Engineer: One glutamine on a target helix is surrounded by the antibody's first light-chain loop. What are these two proteins doing at that site and around it?

The target is a bacterial DUF4242 domain-containing protein: MPKYIIERDIPGAGQLSADDLKGISQKSCAVLTDMGPQIQWQQSYVTGDKVYCVYIAPNEQAVKDHAQQGGFPANKISEVATIIDPTTAE

The starting antibody Fv is: VH: QVQLQQSGPRLVRPSQTLSLTCAISGDSITNSKVFWSWIRQSPSRGLEWLGRTLYRGRWYNDYAVSVKSRITVNPDTSRNQFTLQLNSVTPEDTALYYCARIPNFFLPNPDKDDYWGQGTLVTVSS VL: QSALTQPASVSGSPGQSITISCTGTSSDEVNLGSVSWYQQHPDKAPKVLLYEVNKRQSGVSSRFSGSKSGNTASLTISGLQAEDQADYHCSSYTNDDKLVFGGGTKLTVL

In silico complex, binder last:
């Protein structure tokens, strides 16, 4: 099943409080529960002004539907072609 | 209670800069759970969001594409106010201008209210 | 020019229910999960009634409800009252986090 990286422009994302991030995460989980097990949130990387979210989903449309249902920004959606790490150099 | 009090000229000539001020009482401009916004209203375009400033450790501004090249929103922490500056105005900028505190509804605080200034009717005419 | 389209006017009699629609003109440009509804009485500023499609602001009557289906959000007012006569605006965020408003709907209570 494909993996996607979603870029979300959220000004001051790195300054969001733990309570803010908890509430945002709860909203995402509620939407995912409604959509069923075909779409799975893996993790998100919160940077200064942007959040990078990693999802497993059947297609790009499922990622867009999640964003629409939850009211989340989805500025760019990229399908992961491959993953590399230091072992790739071996 | 939160109140927003607007001030500024009501008549501006074409090509000049429109400047409006919104003074805040009952809240701090550094409240990071709200957007400090400028919104205008005209019969032909209805409500039109112009831009906002947001404090989250520092100031973040965002502007409508239609005015992006001409607009600045400036927070002033010492006076607890924010200003609109719209350069190179034309008669199409004639409108009722509002400042507003718009809650960040994305965040988990559903009880926050919006607050609006009293409105300033600005006419751009020779 | 709005990415959100509303009917120009709607009317109803006291006690009836009415629905005001808010349709995205491009489904890829607006996020209907972030739709808010504003009420505006004559000579007054707008005020939020609903946010995130169907969540009511504190103090807003349960007669106001919201929904969405496909590319359309809806505000429903049940048990229509004379004081409901006002302009109603929908808003949403674009995918670039710009706030946009619909053209507004004038509600007349007959």
């Amino acid at each position: 099943m494909p993996k996607y990286i979603i870029e979300r422009d959220i000004p001051g994302a790195g300054q969001l409080s733990a309570d803010d991030l908890k509430g945002i995460s709860q909203k995402s989980c509620a939407v995912l529960t409604d959509m069923g097990p075909q779409i799975q949130w893996q993790q998100s990387y919160v940077t200064g002004d942007k959040v990078y979210c990693v999802y497993i989903a059947p297609n790009e449309q499922a990622v867009k539907d999640h964003a629409q249902q939850g009211g989340f920004p989805a500025n760019k959606i990229s399908e992961v072609a491959t993953i590399i790490d230091p072992t790739t150099a071996e | 209670q939160v109140q927003l009090q607007q001030s500024g000229p009501r008549l501006v000539r074409p090509s000049q800069t429109l400047s409006l001020t919104c003074a805040i009482s009952g809240d701090s401009i550094t409240n990071s759970k709200v957007f400090w916004s400028w919104i205008r209203q005209s019969p032909s375009r209805g409500l039109e969001w112009l831009g906002r400033t947001l404090y989250r450790g520092r100031w973040y501004n965002d502007y409508a594409v239609s005015v992006k090249s001409r607009i600045t929103v400036n927070p002033d922490t010492s006076r607890n106010q924010f200003t609109l500056q719209l350069n190179s105005v034309t008669p199409e900028d004639t409108a009722l201008y509002y400042c507003a505190r718009i809650p960040n509804f994305f965040l988990p605080n559903p009880d926050k209210d919006d607050y609006w200034g009293q409105g300033t009717l600005v006419t751009v005419s020779s | 020019q709005s990415a959100l389209t509303q009917p120009a006017s709607v009317s109803g009699s006291p006690g009836q229910s009415i629905t005001i629609s808010c349709t995205g003109t491009s489904s890829d440009e607006v996020n209907l999960g972030s739709v808010s509804w504003y009420q505006q009485h004559p000579d007054k500023a707008p005020k939020v009634l609903l946010y995130e499609v169907n969540k009511r602001q504190s103090g807003v009557s349960s007669r106001f409800s919201g929904s969405k289906s496909g590319n359309t959000a809806s505000l429903t007012i049940s048990g229509l009252q004379a004081e409901d006569q006002a302009d109603y605006h929908c808003s949403s965020y674009t995918n670039d986090d710009k706030l946009v408003f619909g053209g507004g709907t004038k509600l007349t209570v007959l």

Analyst: That is target Gln68, which hydrogen-bonds to the backbone of CDR-L1. Elsewhere, CDR-H2 covers the target loop around Pro11, and CDR-H3 meets a hydrophobic patch. Every structure and outcome here is computed, not measured. Numbering is sequential along each chain. Antibody residues are marked heavy or light, and the rest are the target's.

Engineer: Would it lose grip with isoleucine in place of both heavy Arg56 and heavy Tyr60, serine in place of heavy Pro108, and glutamine in place of light Gly33?

Analyst: Yes, its predicted grip loosens greatly. The arginine and tyrosine normally hydrogen-bond to Pro11 and Asp49 respectively, which isoleucine side chains cannot do. The mutant has no reliable placement, so I cannot single out one mutation.

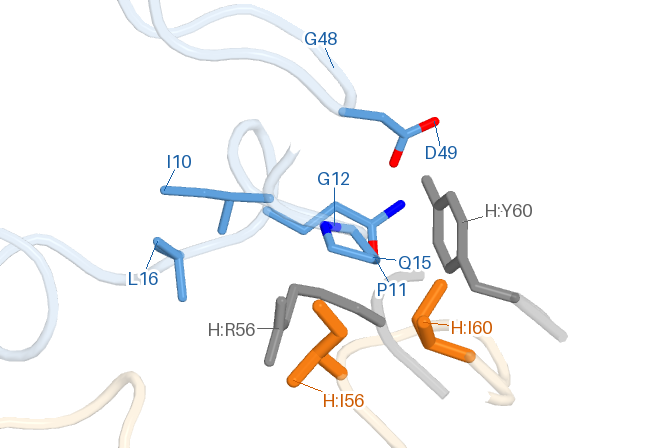
Isoleucines in place of heavy Arg56 and Tyr60 near Pro11 and Asp49, with old side chains gray, new ones orange and target residues blue. Only one of the repeated predictions is pictured each time, with dashes for its possible hydrogen bonds; the text goes by what most predictions agree on, which may be fewer bonds.

Engineer: How does recognition respond to phenylalanine in place of heavy Leu54, serine in place of heavy Arg56, leucine in place of heavy Pro108, and tyrosine in place of light Glu52?

Analyst: Predicted recognition suffers badly, and no trustworthy complex emerges. Losing the arginine's bond to Pro11 and the glutamate's salt bridge to Lys27 may contribute.

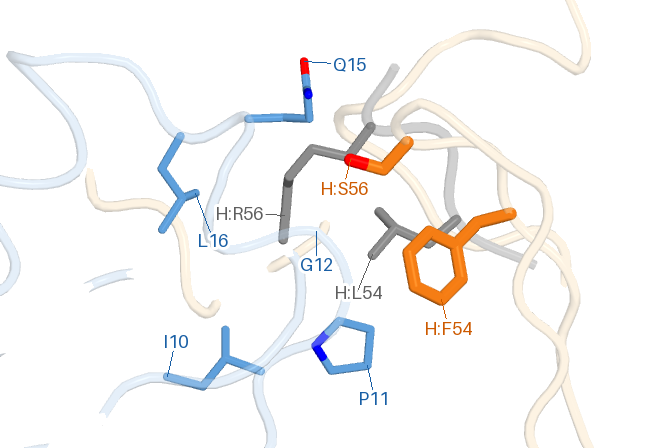
Serine and phenylalanine in place of heavy Arg56 and Leu54, near Pro11 and Gln15.

Engineer: Is histidine in place of heavy Phe105 a gain-of-binding mutation?

Analyst: No, computed binding is about neutral. Either ring only grazes the target near Lys27, so the starting antibody remains the working design.

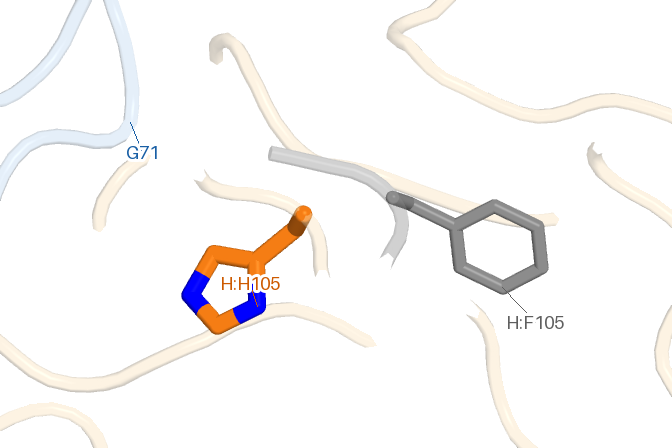
Histidine in place of heavy Phe105, beside Gly71.

Engineer: Would tyrosine in place of heavy Pro108 loosen the grip?

Analyst: No, the modelled grip stays about the same. This CDR-H3 proline rests against Asp20 and Gly23, whereas tyrosine only skims them. Heavy Leu107 gains contact with Ile24, perhaps compensating. Proline stays.

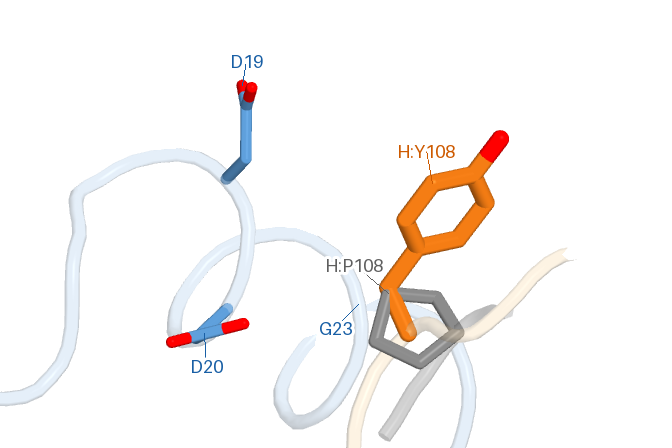
Tyrosine in place of heavy Pro108, near Asp19, Asp20 and Gly23.

Engineer: What happens to recognition with histidine in place of both heavy Asn104 and heavy Phe105, tyrosine in place of light Leu32, and aspartate in place of light Asn95?

Analyst: Predicted recognition improves greatly, and this becomes the working design. Heavy His105 hydrogen-bonds to Lys27 through its backbone and to the Gly71 backbone through its ring, which phenylalanine cannot do. Light Tyr32 pairs backbones with Gln68, and light Asp95 shifts its backbone bond from Asn75 to Ala74. Heavy His104 makes no lasting contact.

Nearby, heavy Phe106 gains Pro73, and heavy Leu107 trades Asp20 for the hydrophobic Leu16 and Ile24, although light Asn31 loses its bond to Phe72. The credit belongs to the combination, since heavy His105 alone is neutral.

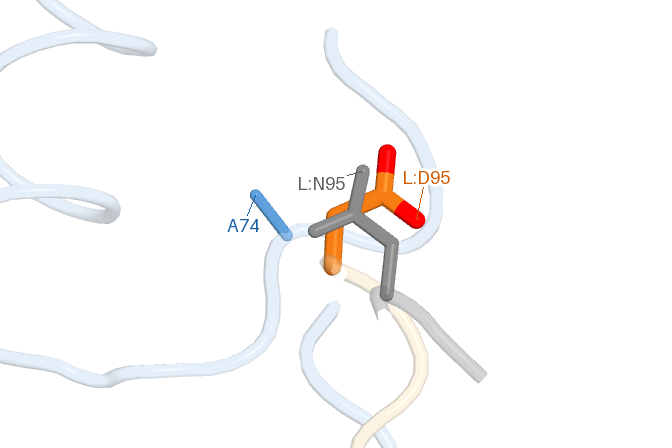
Aspartate in place of light Asn95, beside Ala74.

Engineer: Does histidine in place of heavy Arg56 gain binding?

Analyst: No, it loses predicted binding. Histidine still meets Gly12 and Gln15 but gives up Leu16 and the bond to the Pro11 backbone, probably for lack of reach. A new salt bridge from light Asp28 to Lys64 does not make up for this.

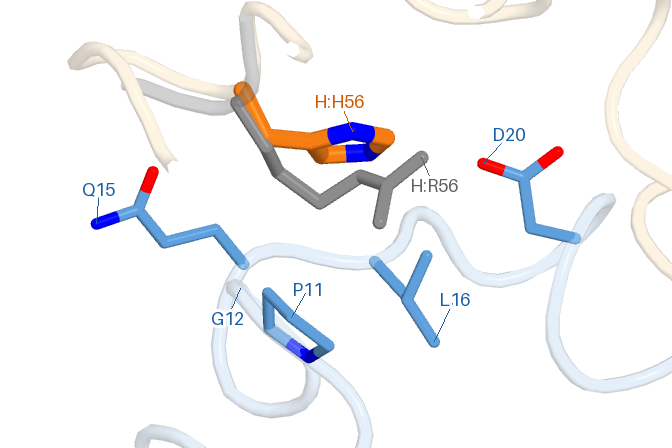
Histidine in place of heavy Arg56, near Pro11, Gly12 and Gln15.

Engineer: Would grip slip with tyrosine in place of heavy Lys33, valine in place of heavy Arg56, leucine in place of heavy Tyr60, and glutamine in place of light Gly33?

Analyst: Yes, the computed grip loosens sharply. The lysine's salt bridge to Asp20 becomes impossible, and CDR-H2 again loses hydrogen-bonding side chains. The mutant's position is too uncertain to describe new contacts.

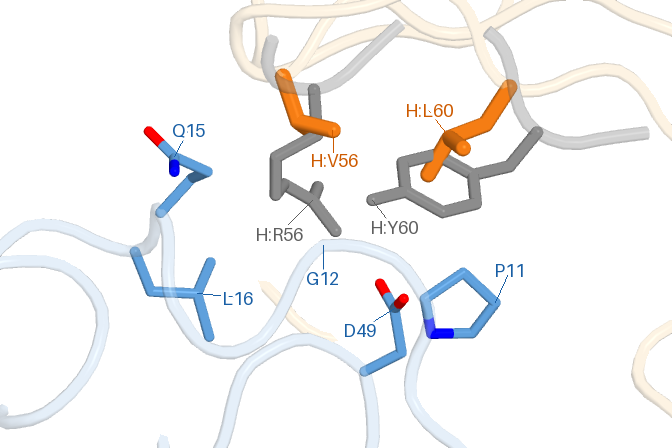
Leucine and valine in place of heavy Tyr60 and Arg56, near Gly12 and Asp49.

Engineer: How is recognition affected by asparagine in place of heavy Arg56, lysine in place of heavy Arg58, tryptophan in place of heavy Phe106, and histidine in place of heavy Leu107?

Analyst: It is predicted to suffer severely, with no dependable bound arrangement. Heavy Arg58 normally pairs with Asp49, while the phenylalanine and leucine cover the hydrophobic patch around Ile24. Disturbing both heavy loops together may be too much.

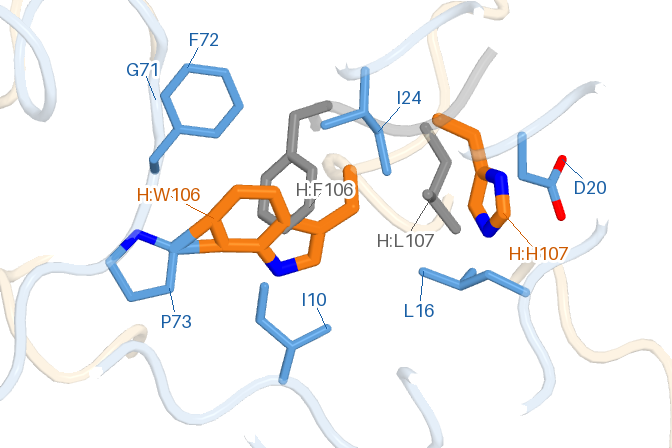
Tryptophan and histidine in place of heavy Phe106 and Leu107, near Leu16, Ile24 and Phe72.

Engineer: Should leucine in place of light Asn31 count as a gain of binding?

Analyst: Yes, it gains predicted binding and joins the working design. Both residues lie against Gln68 and Gly71, so the contacts alone do not explain it. With the bond to Phe72 already gone, a nonpolar side chain may be cheaper to bury than an amide.

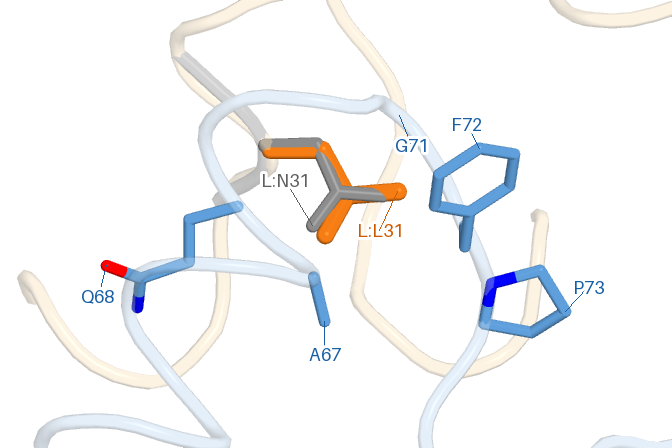
Leucine in place of light Asn31, near Gln68 and Gly71.

Engineer: Would it lose grip with valine in place of heavy Leu107, glutamine in place of light Leu31, aspartate in place of light Ser34, and asparagine in place of light Asp97?

Analyst: Yes, its expected grip is far looser. The shorter valine misses Ile24, and backbone bonds from light Ser27 to Gln68 and light Asp95 to Ala74 disappear. The new glutamine bonds to the Phe72 backbone without rescuing the mutant.

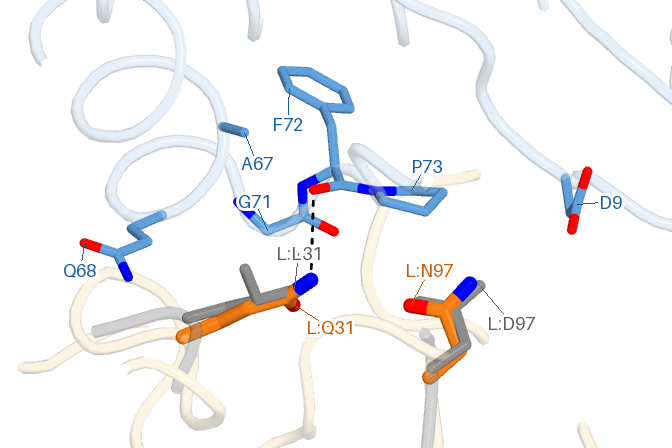
Glutamine and asparagine in place of light Leu31 and Asp97, near Phe72 and Pro73.

Engineer: What becomes of recognition with asparagine in place of heavy Lys33, serine in place of both heavy Arg56 and heavy Pro108, and isoleucine in place of heavy Phe106?

Analyst: Modelled recognition suffers. The Asp20 salt bridge and the Pro11 bond vanish, and isoleucine keeps Ile24 and Pro73 but misses Ile10 and Phe72. Heavy Ser108 adds a bond to the Gly23 backbone, apparently too little to compensate.

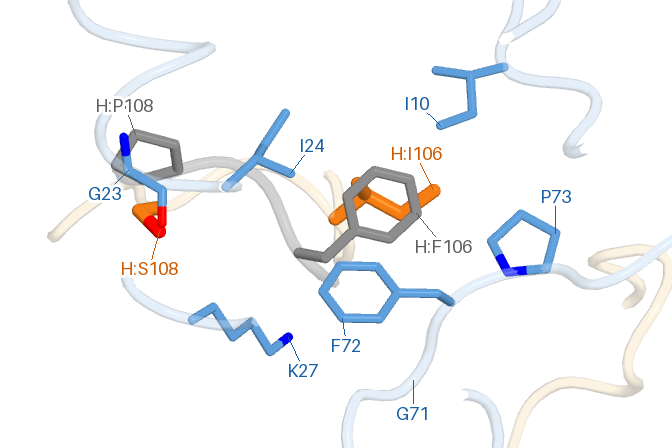
Isoleucine and serine in place of heavy Phe106 and Pro108, near Gly23, Ile24 and Pro73.

Engineer: Is leucine in place of light Gly33 a gain-of-binding mutation?

Analyst: No, it loses computed binding. Leucine keeps the backbone bond to Gln68 and adds packing there, but light Ser27 and light Tyr32 lose their bonds to it. The added bulk probably displaces the loop.

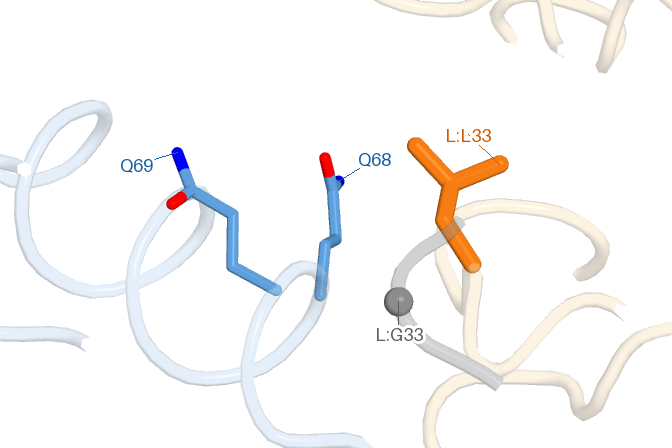
Leucine in place of light Gly33, near Gln68 and Gln69.

Engineer: Would grip weaken with phenylalanine in place of heavy His105, glycine in place of light Leu31, leucine in place of light Tyr32, and asparagine in place of light Asp97?

Analyst: Yes, predicted grip weakens greatly. Light positions 31 and 32 give up their packing and backbone bond respectively, and now merely brush Gln68. Light Asp95 also loses its bond to Ala74.

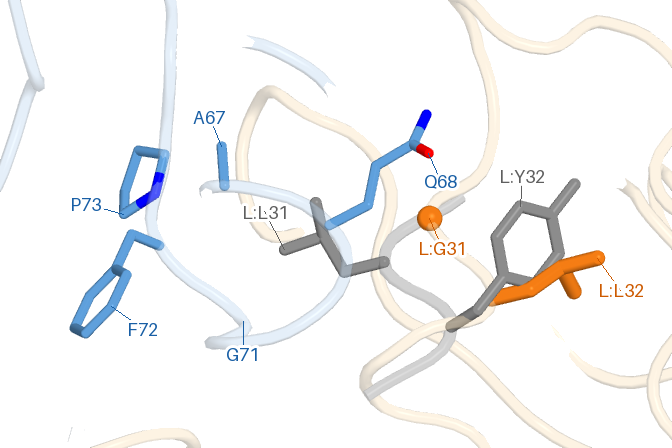
Glycine and leucine in place of light Leu31 and Tyr32, near Gln68 and Gly71.

Engineer: How does recognition fare with phenylalanine in place of heavy His105, asparagine in place of both light Leu31 and light Asp95, and leucine in place of light Tyr32?

Analyst: Computed recognition suffers greatly. Backbone bonds to Lys27 and Ala74 go, as do those from light positions 27 and 32 to Gln68. This mutant is the starting antibody plus heavy His104, so that histidine alone seems insufficient.

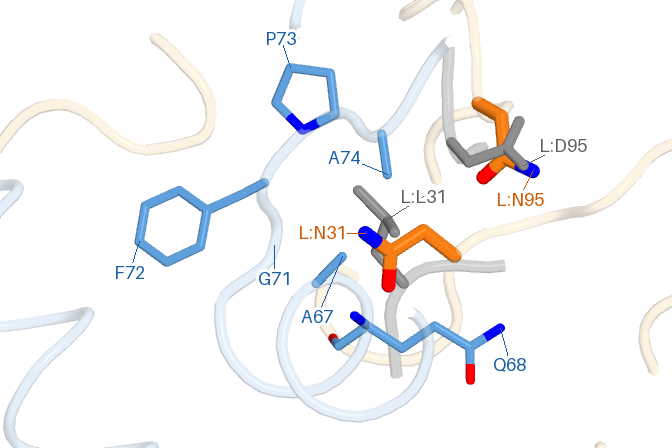
Asparagines in place of light Leu31 and Asp95, near Gln68 and Ala74.

Engineer: Does tryptophan in place of heavy Arg56 gain binding?

Analyst: No, predicted binding falls steeply. Tryptophan covers Gly12, Gln15 and Leu16 as arginine does, but lacks the Pro11 bond, and contacts with Gly23 and Pro73 are lost elsewhere. Bulk apparently cannot replace a flexible side chain with a hydrogen-bonding tip.

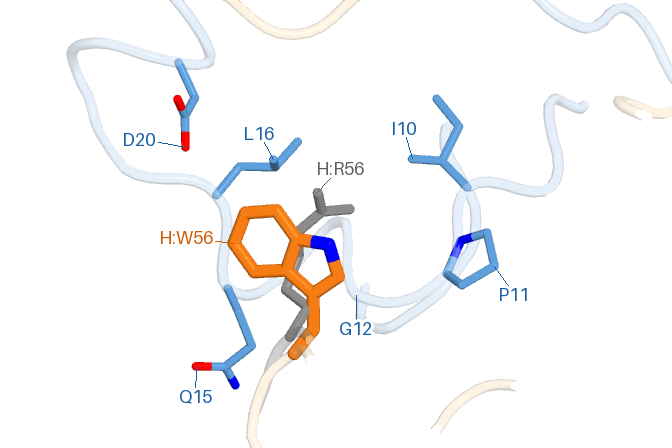
Tryptophan in place of heavy Arg56, near Pro11, Gln15 and Leu16.

Engineer: Would it lose grip with tyrosine in place of light Asp28, alanine in place of light Tyr32, leucine in place of light Gly33, and aspartate in place of light Ser34?

Analyst: Yes, the modelled grip is much looser. The new aspartate forms a salt bridge with Lys27, but light positions 27, 32 and 33 lose their backbone bonds to Gln68, which probably matters more.

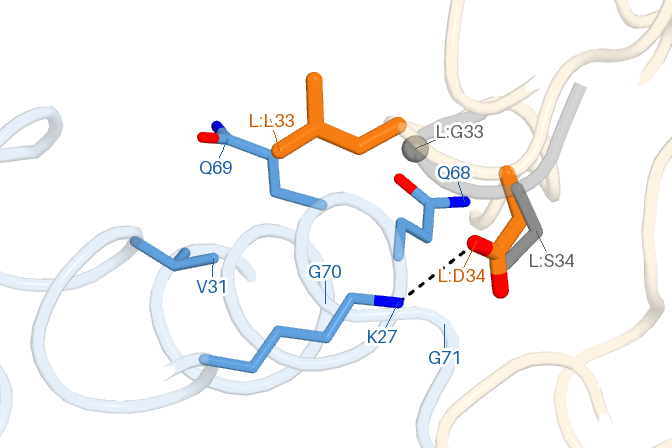
Leucine and aspartate in place of light Gly33 and Ser34, near Lys27, Gln68 and Gln69.

Engineer: Which design comes out best?

Analyst: The one carrying heavy His104 and His105 with light Leu31, Tyr32 and Asp95. It is predicted to bind far better than the start, with moderate confidence in its interface.

Its sequence is: VH: QVQLQQSGPRLVRPSQTLSLTCAISGDSITNSKVFWSWIRQSPSRGLEWLGRTLYRGRWYNDYAVSVKSRITVNPDTSRNQFTLQLNSVTPEDTALYYCARIPHHFLPNPDKDDYWGQGTLVTVSS VL: QSALTQPASVSGSPGQSITISCTGTSSDEVLYGSVSWYQQHPDKAPKVLLYEVNKRQSGVSSRFSGSKSGNTASLTISGLQAEDQADYHCSSYTDDDKLVFGGGTKLTVL

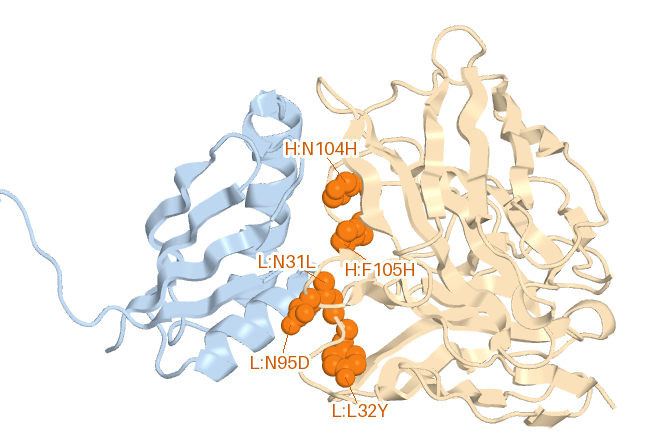
The final complex, with the target pale blue, the antibody pale orange and side chains that differ from the start as orange spheres.

Engineer: What does this target want from a binder?

Analyst: The predictions favor a CDR-L1 backbone held against Gln68, with leucine at light 31 and glycine at light 33. They favor arginine at heavy 56 reaching the Pro11 backbone, and they support heavy His104, heavy His105, light Tyr32 and light Asp95 as a group.

The best model also keeps hydrophobic heavy Phe106 and Leu107 around Ile24, heavy Tyr60 bonded to Gly12 and Asp49, and opposite charges paired: heavy Lys33 with Asp20, heavy Arg58 with Asp49, and light Glu52 with Lys27. None of these is tested alone. The predictions argue against histidine or tryptophan at heavy 56, bulk at light 33, and new contacts that cost the backbone bonds to Gln68.